# Fitting a nanobody to a nuclear transport factor 2 family protein

A pocket that mixes aromatic walls with acidic side chains poses a chemical problem: a binder must cover the nonpolar surface without stripping water from charges that it cannot pair. The target here, a nuclear transport factor 2 family protein from Pseudomonas, presented such a pocket beside a helix bearing both charged and hydrophobic residues. Binding was never measured; all structures and outcomes were computed predictions.

Target sequence: MKKPNPCPKAISRYVKGWTRRDAELLASAFSRKGIYVDSPHPMLDRKSLPAFLRNVSWRNFPDMTFDTLGIYGDGQRFTWEWVMHVTGSGVIAGSENKKIAVPGVDLLEMKGNKIRRAMTYFDRKALWDAVLS

Starting nanobody: QVQLVESGGGVVQAGGSLRLSCAASGSIPSDSPMAWYRQAPGNVRRLVAAINSDSSRTNYEDSVRGRFTISRDNAENTVSLQMNSLKPEDTAIYYCNVEELAIKTGVVIESWGQGTQVTVSS

Predicted starting complex, target first:
Amino acid sequence: MKKPNPCPKAISRYVKGWTRRDAELLASAFSRKGIYVDSPHPMLDRKSLPAFLRNVSWRNFPDMTFDTLGIYGDGQRFTWEWVMHVTGSGVIAGSENKKIAVPGVDLLEMKGNKIRRAMTYFDRKALWDAVLS
Amino acid sequence: QVQLVESGGGVVQAGGSLRLSCAASGSIPSDSPMAWYRQAPGNVRRLVAAINSDSSRTNYEDSVRGRFTISRDNAENTVSLQMNSLKPEDTAIYYCNVEELAIKTGVVIESWGQGTQVTVSS
């Protein structure tokens, strides 16, 4: 079985930024006008993303991390397939102290060697089934 | 924005039964759980029961387990709470709830009804 080729540096920074909760590394993966979308939350631009992640996202889920199942793409568009791991918190009612694993994907659109748009999709049923386990 | 409207509250004698209903209007993600919470005077709002989108999983507060049953009708966009063997300590305002998560931003978006009063007299 052939190992995946090394991903573009921007995508590697993006994945490591999420996995290590490194806001500056993650932001460095985006082009100047790059955006992050995680519906239903409004889009976050490159400038606002680091503070939001540090002060909201990773405060709510301080052990958030990811296993990478694969990175696929054609040079302009990539998919990062992952399983997210978090410990539930009081933010999600009924989830406190539960170990939650949720599969999902990011769709990544490039501009040159930087990410122009990153969009997150995930298995919502797997999430809520784990919360109600 | 989801709008939630509770009904079925009222005054009942201890040992009696009530059935609460919650109608949802607007856009609910079809995979969202629905829940009932209650708030007694001077207390925080607490989860009573929750049900996932296909009704395959439920969760109940220990004090109501075996007495209360949550059910869901996705065709009518409703969630119900059958409350049997009611006790005075079940007296509270009961609220319907829908949660939605932006998974990596880690933000929970909650929709609440205005509540329906349940009063259990001895």
């Amino acid at each position: 079985m052939k190992k995946p080729n090394p991903c573009p540096k921007a995508i590697s920074r993006y994945v490591k930024g999420w996995t290590r909760r490194d806001a500056e590394l993650l932001a460095s993966a985006f082009s100047r006008k790059g955006i992050y979308v995680d519906s239903p939350h409004p889009m976050l631009d490159r400038k606002s993303l680091p503070a939001f992640l540090r002060n909201v996202s990773w405060r709510n889920f301080p052990d958030m991390t990811f296993d990478t199942l694969g990175i696929y793409g054609d040079g302009q568009r990539f998919t990062w397939e992952w399983v997210m791991h978090v410990t539930g918190s009081g933010v999600i009612a009924g989830s406190e102290n539960k170990k939650i694993a949720v599969p999902g994907v990011d769709l990544l659109e490039m501009k040159g060697n930087k990410i122009r748009r990153a969009m997150t999709y995930f298995d919502r049923k797997a999430l809520w089934d784990a919360v109600l386990s | 924005q989801v709008q939630l409207v509770e009904s079925g509250g009222g005054v009942v004698q201890a040992g009696g039964s009530l059935r609460l209903s919650c109608a949802a209007s607007g856009s609910i993600p079809s995979d969202s759980p629905m829940a009932w919470y209650r708030q007694a005077p001077g207390n925080v709002r607490r989860l009573v029961a929750a049900i996932n989108s296909d009704s395959s999983r439920t969760n109940y507060e220990d004090s109501v387990r075996g007495r209360f049953t949550i059910s869901r009708d996705n065709a009518e966009n409703t969630v119900s709470l059958q409350m049997n063997s009611l006790k005075p300590e079940d007296t509270a305002i009961y609220y319907c709830n829908v949660e939605e998560l932006a998974i990596k931003t880690g933000v929970v978006i909650e929709s609440w009804g205005q509540g329906t009063q349940v009063t259990v007299s001895s």

Residues are numbered sequentially along each chain, without an antibody numbering scheme. The nanobody's third binding loop, CDR3, reached into the pocket toward target Asp38 and Asp106, while CDR1, CDR2 and the start of CDR3 met the helix spanning target Arg124 to Leu132. Each trial made one or more swaps in the parent sequence, meaning the best design so far, and only an improvement was carried forward.

## The helix face and the pocket entrance

Trial 1 made the CDR2 swaps R57Y/T58I, and the variant's affinity was estimated to be lower than that of the parent sequence. Binder Tyr57 still touched target Asp129 but lacked arginine's hydrogen bond to that residue's backbone, while position 58 made little contact in either form. Binder Leu101 also lost its hold on target Arg124 and Trp128. Neither swap could be blamed alone.

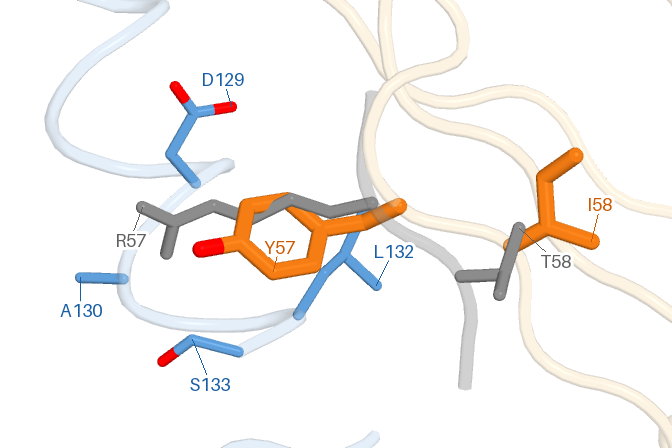
R57Y/T58I beside target Asp129, Leu132 and Ser133, with old side chains in gray, new ones in orange and target residues in blue. Each close-up shows one of several predicted models, with close polar atoms joined by dashes; the discussion ignores those that don't recur across predictions.

Under the P33Y/E99R variant of trial 2, interaction with the target was predicted to be strongly disfavoured. Binder Pro33 in CDR1 and Glu99 in CDR3 had both rested against target Trp128. Their replacements did too, and the tyrosine also reached target Leu132, so the contacts did not explain the loss.

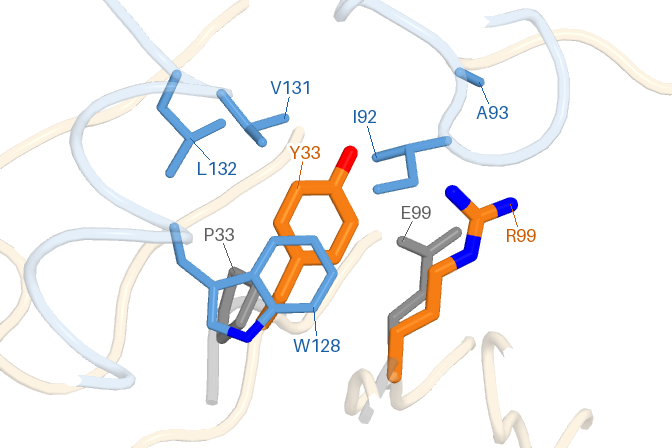
P33Y/E99R with target Ala93, Trp128 and Leu132.

In trial 3, the modelled interaction made by the N52W variant lost strength against the parent sequence. Binder Asn52 in CDR2 had hydrogen bonded to target Asp129. Tryptophan gave up that bond and spread over target Lys125 and Trp128, while binder Asp54 lost its salt bridge to Lys125. The large ring probably disturbed a polar network, for which a new salt bridge between binder Arg57 and target Asp129 did not compensate.

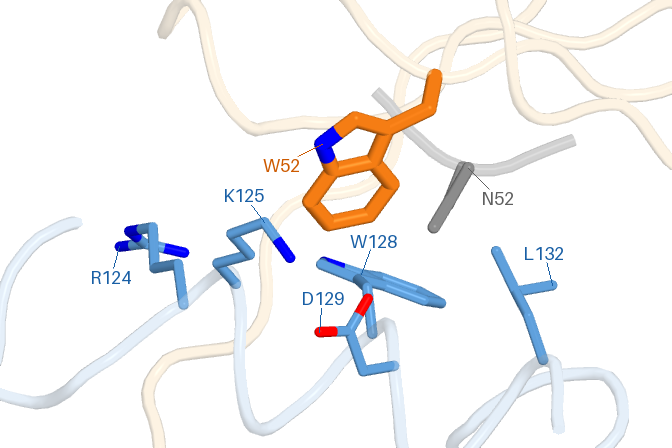
N52W among target Lys125, Trp128, Asp129 and Leu132.

With P33V/G106K in trial 4, predicted binding weakened sharply. In the parent sequence, Pro33 touched target Trp128, and the backbone of Gly106 in CDR3 bonded to target Asn60. The variant could not be placed reliably on the target, leaving no new contacts to interpret.

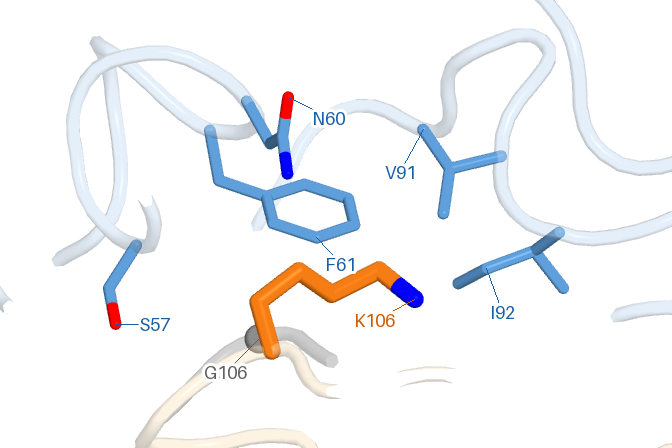
G106K near target Ser57, Asn60 and Phe61.

Trial 5 introduced S53M/T105A, and affinity was estimated to be close to that of the parent sequence. In CDR2, Met53 lay against target Arg124, Lys125 and Trp128, where serine had only grazed the lysine. In CDR3, Ala105 lost threonine's side-chain hydrogen bond to target Asp38 and some packing, but kept the backbone bonds to target Asp38 and Ser57. A gain may have offset a loss, or both may have been small.

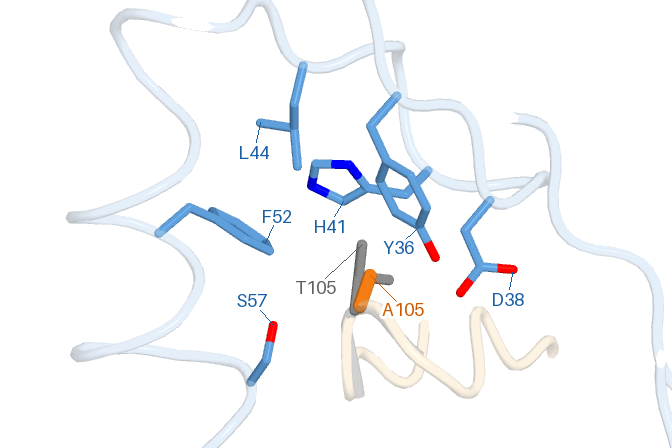
T105A among target Tyr36, Asp38, His41 and Phe52.

Under the L101F variant of trial 6, the interaction was expected to be essentially unaffected. Like leucine, phenylalanine at this CDR3 position met target Ile92, Leu127 and Trp128. It added target Phe61 but lost the backbone bond to target Arg124. This nonpolar patch apparently accepted either hydrophobic side chain.

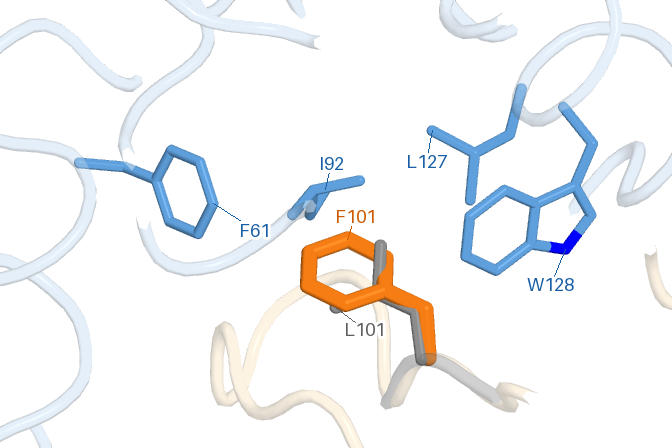
L101F with target Phe61, Ile92, Leu127 and Trp128.

In trial 7, the computed interaction of the D54W/R57N variant lost much strength against the parent sequence. Binder Trp54 lay along target Arg124 and Lys125 but could not replace aspartate's salt bridge to the lysine. Binder Asn57 hydrogen bonded to target Asp129 but no longer covered Leu132, and binder Leu101 again lost contacts with the helix. Removing an acid from a basic patch was a plausible cost, although the two CDR2 swaps were not separated.

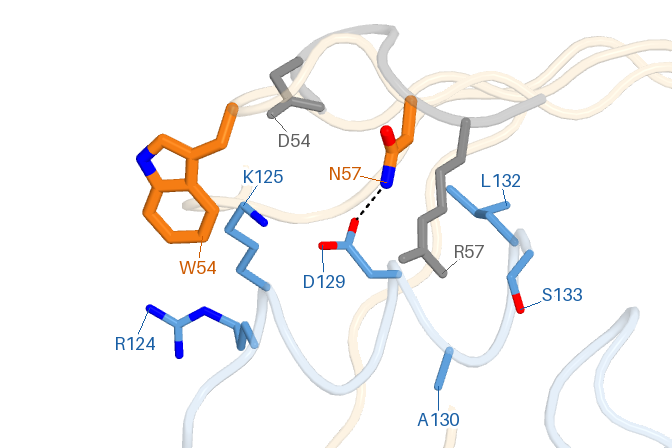
D54W/R57N beside target Arg124, Lys125, Asp129 and Leu132.

## Around target Trp128 and the neighbouring loops

With P33V/V108I in trial 8, predicted binding weakened. Binder Val33 still touched target Trp128, and Ile108 in CDR3 extended its reach from target Val91 to Ile92. However, binder Leu101 lost contact with Ile92 and Trp128, and binder Arg57 lost its bond to the target backbone. The swaps may have unsettled packing that already fitted.

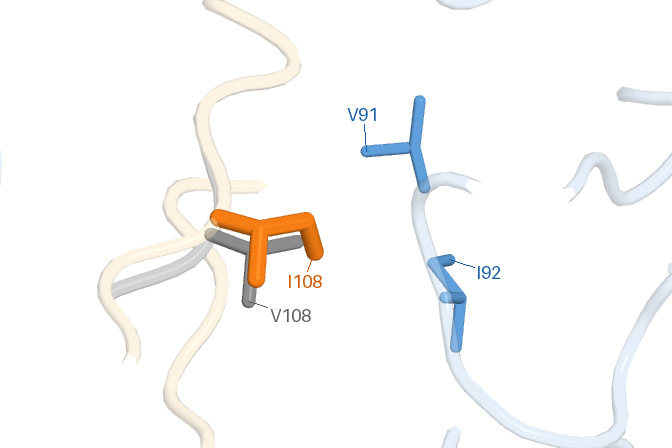
V108I beside target Val91 and Ile92.

Trial 9 made the CDR3 swaps E99G/A102S, and estimated affinity fell below that of the parent sequence. Binder Gly99 had almost no contact with target Trp128, while Ser102 touched target Asp38 and His41 as alanine had, gaining no hydrogen bond. Lost packing, a looser backbone or an unpaired hydroxyl could each have contributed.

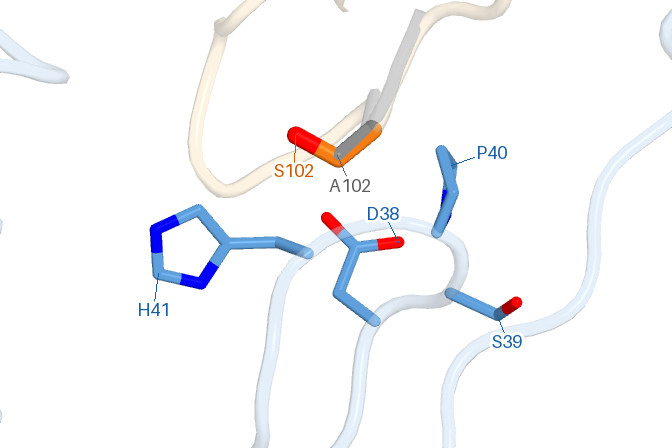
A102S next to target Asp38, Pro40 and His41.

Under P33N alone, in trial 10, interaction was predicted to be disfavoured. Asparagine kept the contact with target Trp128, but binder Leu101 lost its own. Every variant lacking Pro33 had fared worse, which suggested that its rigid, compact ring helped organize the binder around this tryptophan.

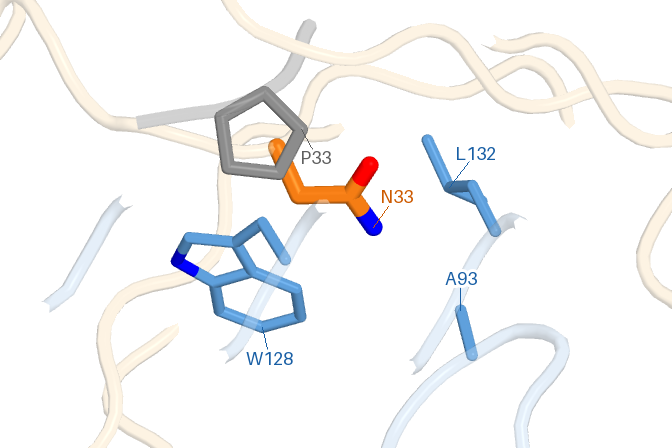
P33N with target Ala93, Trp128 and Leu132.

In trial 11, the modelled interaction of the E99R variant kept about the strength of the parent sequence. Binder Arg99 stayed against target Trp128 and added a hydrogen bond to the backbone of target Ala93. Because this charge reversal was tolerated alone, the large loss in trial 2 probably arose from P33Y, by itself or in combination with the arginine.

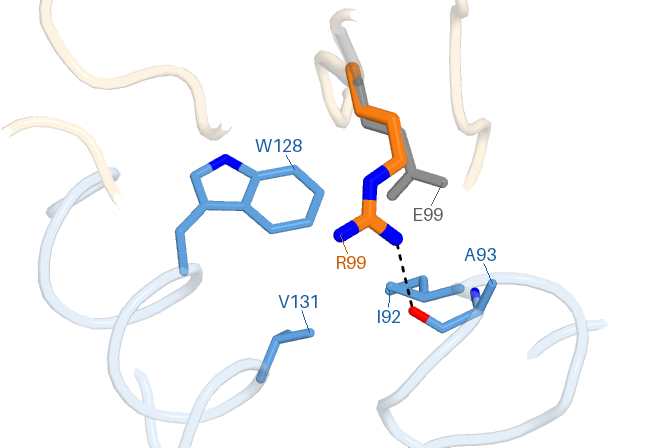
E99R with target Ile92, Ala93 and Trp128.

## The pocket and its rim

With G106Q in trial 12, binding was computed to weaken. Glutamine reached target Phe61 and Met64, but the backbone hydrogen bond to target Asn60 disappeared. Glycine adopts backbone angles that other residues resist, and this part of CDR3 may have needed that freedom.

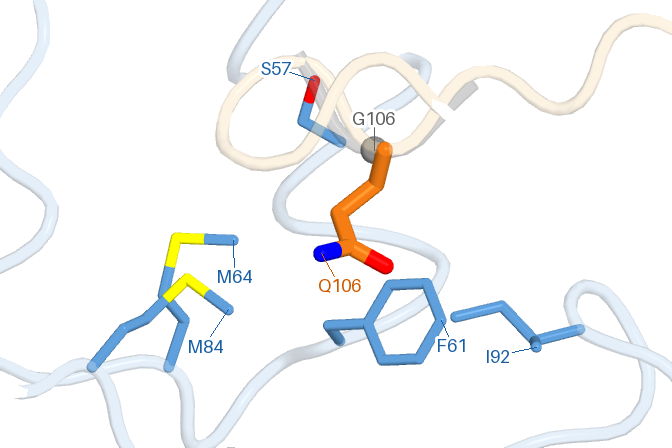
G106Q near target Ser57, Phe61 and Met64.

Trial 13 introduced K104A/I109L into CDR3, and affinity was estimated to be far lower than that of the parent sequence. Binder Lys104 had threaded past target Trp18, Tyr36, Phe66 and Trp82 to form a salt bridge with Asp106 and a hydrogen bond with Thr120. Lysine suits such a site because its hydrocarbon stem can lie against rings while its tip pairs with an acid. Alanine lost all of these contacts, probably the main cost, although binder Leu109 also let go of target Pro40 and the swaps were not tested separately.

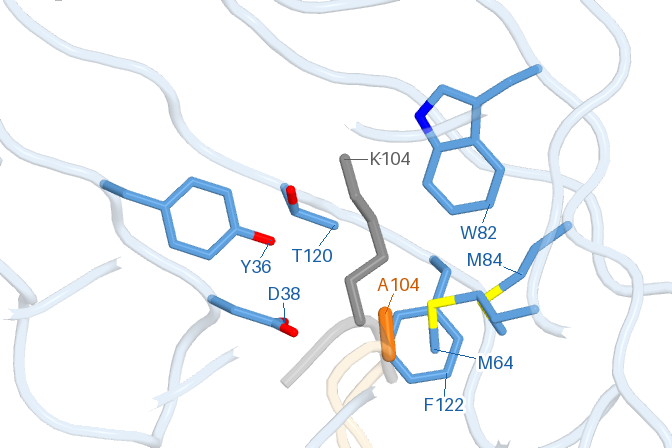
K104A among target Tyr36, Asp38, Trp82, Thr120 and Phe122.

Under the E99Q/E100D variant of trial 14, interaction was predicted to be favoured, and this design became the parent sequence. Binder Gln99 stayed on target Trp128. Binder Asp100 kept glutamate's contact with target Pro40 and added a salt bridge to Arg124. The shorter acid may have positioned its charge better, though credit belonged to the pair. The gain came despite the loss of binder Leu101's backbone bond to target Arg124 and binder Asn52's contact with target Leu132.

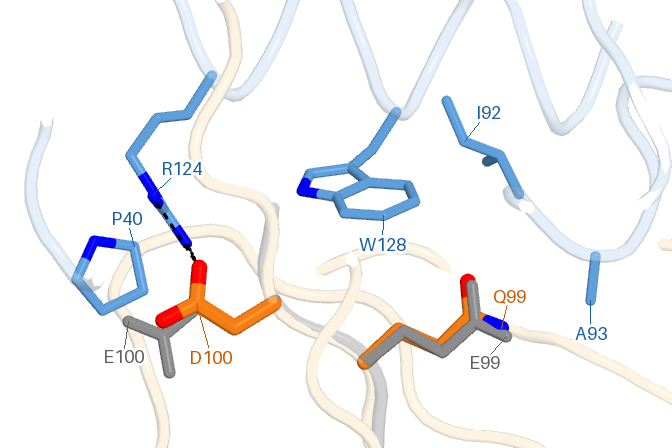
E99Q/E100D with target Pro40, Arg124 and Trp128.

In trial 15, the computed interaction of the T105L variant roughly matched the strength of the new parent sequence. Leucine gave up the side-chain hydrogen bond to target Asp38, reached target Leu44 and retained the backbone bonds to target Asp38 and Ser57. Together with the earlier alanine, this suggested that the backbone mattered more here than the hydroxyl.

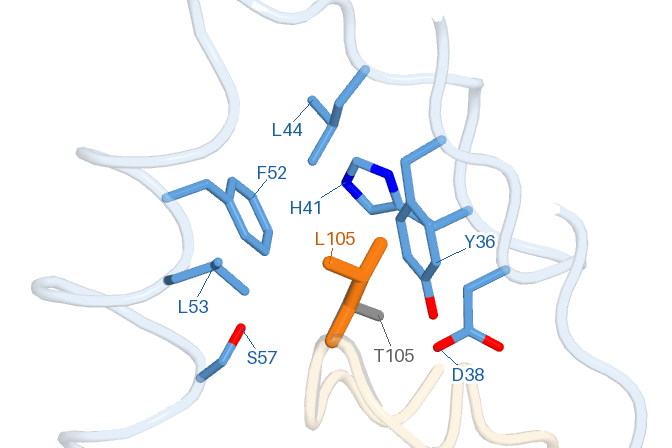
T105L among target Tyr36, Asp38, Leu44 and Phe52.

## The two ends of the helix

With R57I in trial 16, predicted binding improved, and the swap joined the parent sequence. Isoleucine lost the hydrogen bond to the backbone of target Asp129 but remained against Asp129 and Leu132. Binder Pro33 and Ala50 now closed on target Leu132, and binder Asn59 bonded to its backbone. A compact hydrophobic side chain probably let this end of the helix settle closer. Tyrosine and asparagine at position 57, each tried alongside another swap, had both failed to keep the Leu132 contact.

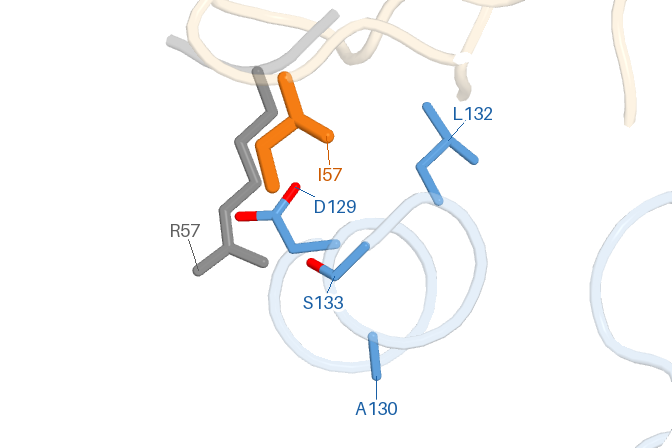
R57I beside target Asp129, Leu132 and Ser133.

Trial 17 made the swap D100Y, and estimated affinity was far lower than that of the parent sequence. Tyrosine lost the salt bridge to target Arg124 and scarcely reached Pro40. Binder Ser30 lost its backbone bond to the same arginine, and binder Pro33 and Ala50 parted from target Leu132. This single swap supported the inference that a small acid at position 100 helped seat the binder along the helix.

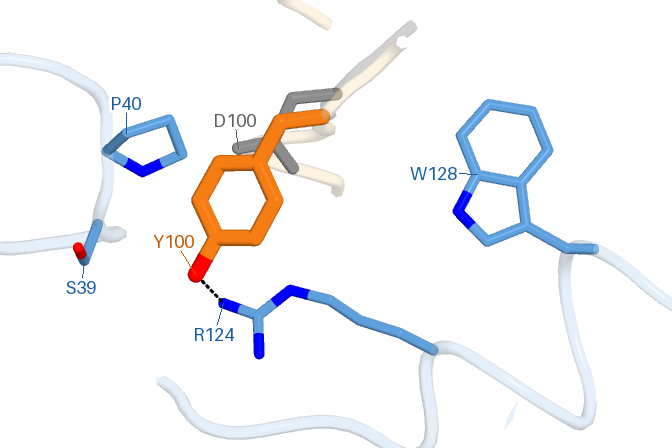
D100Y with target Pro40, Arg124 and Trp128.

## The interface as a whole

The best design came from trial 16 and carried R57I/E99Q/E100D. It was predicted to bind far better than the starting nanobody, and its interface was modelled with confidence.

Final nanobody: QVQLVESGGGVVQAGGSLRLSCAASGSIPSDSPMAWYRQAPGNVRRLVAAINSDSSITNYEDSVRGRFTISRDNAENTVSLQMNSLKPEDTAIYYCNVQDLAIKTGVVIESWGQGTQVTVSS

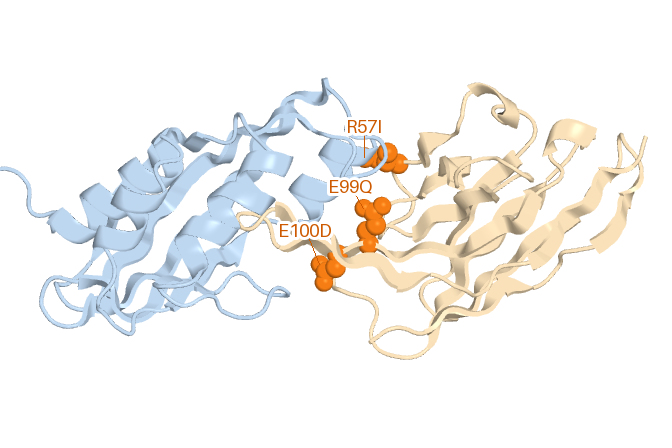
The final complex, with the target in pale blue, the binder in pale orange and side chains that differ from the start as orange spheres.

In the pocket, the predictions favoured a CDR3 with Lys104 reaching through the aromatic lining to target Asp106, backbone bonds from binder positions 103 to 105 to target Asp38, and glycine at binder position 106. Along the helix, they favoured a small acid at binder position 100 facing target Arg124, proline at 33 against target Trp128, and a compact hydrophobic residue at 57 beside target Leu132. They also supported keeping binder Asn52 and, less certainly, Asp54 as partners for target Asp129 and Lys125.

The binder had more latitude at position 101 (leucine or phenylalanine), 105 (threonine or leucine) and 99 (a long polar side chain of either charge or none). The predictions argued against replacing Pro33 or Gly106, against shortening Lys104, and against putting bulky aromatics where small polar residues paired with the target's charges.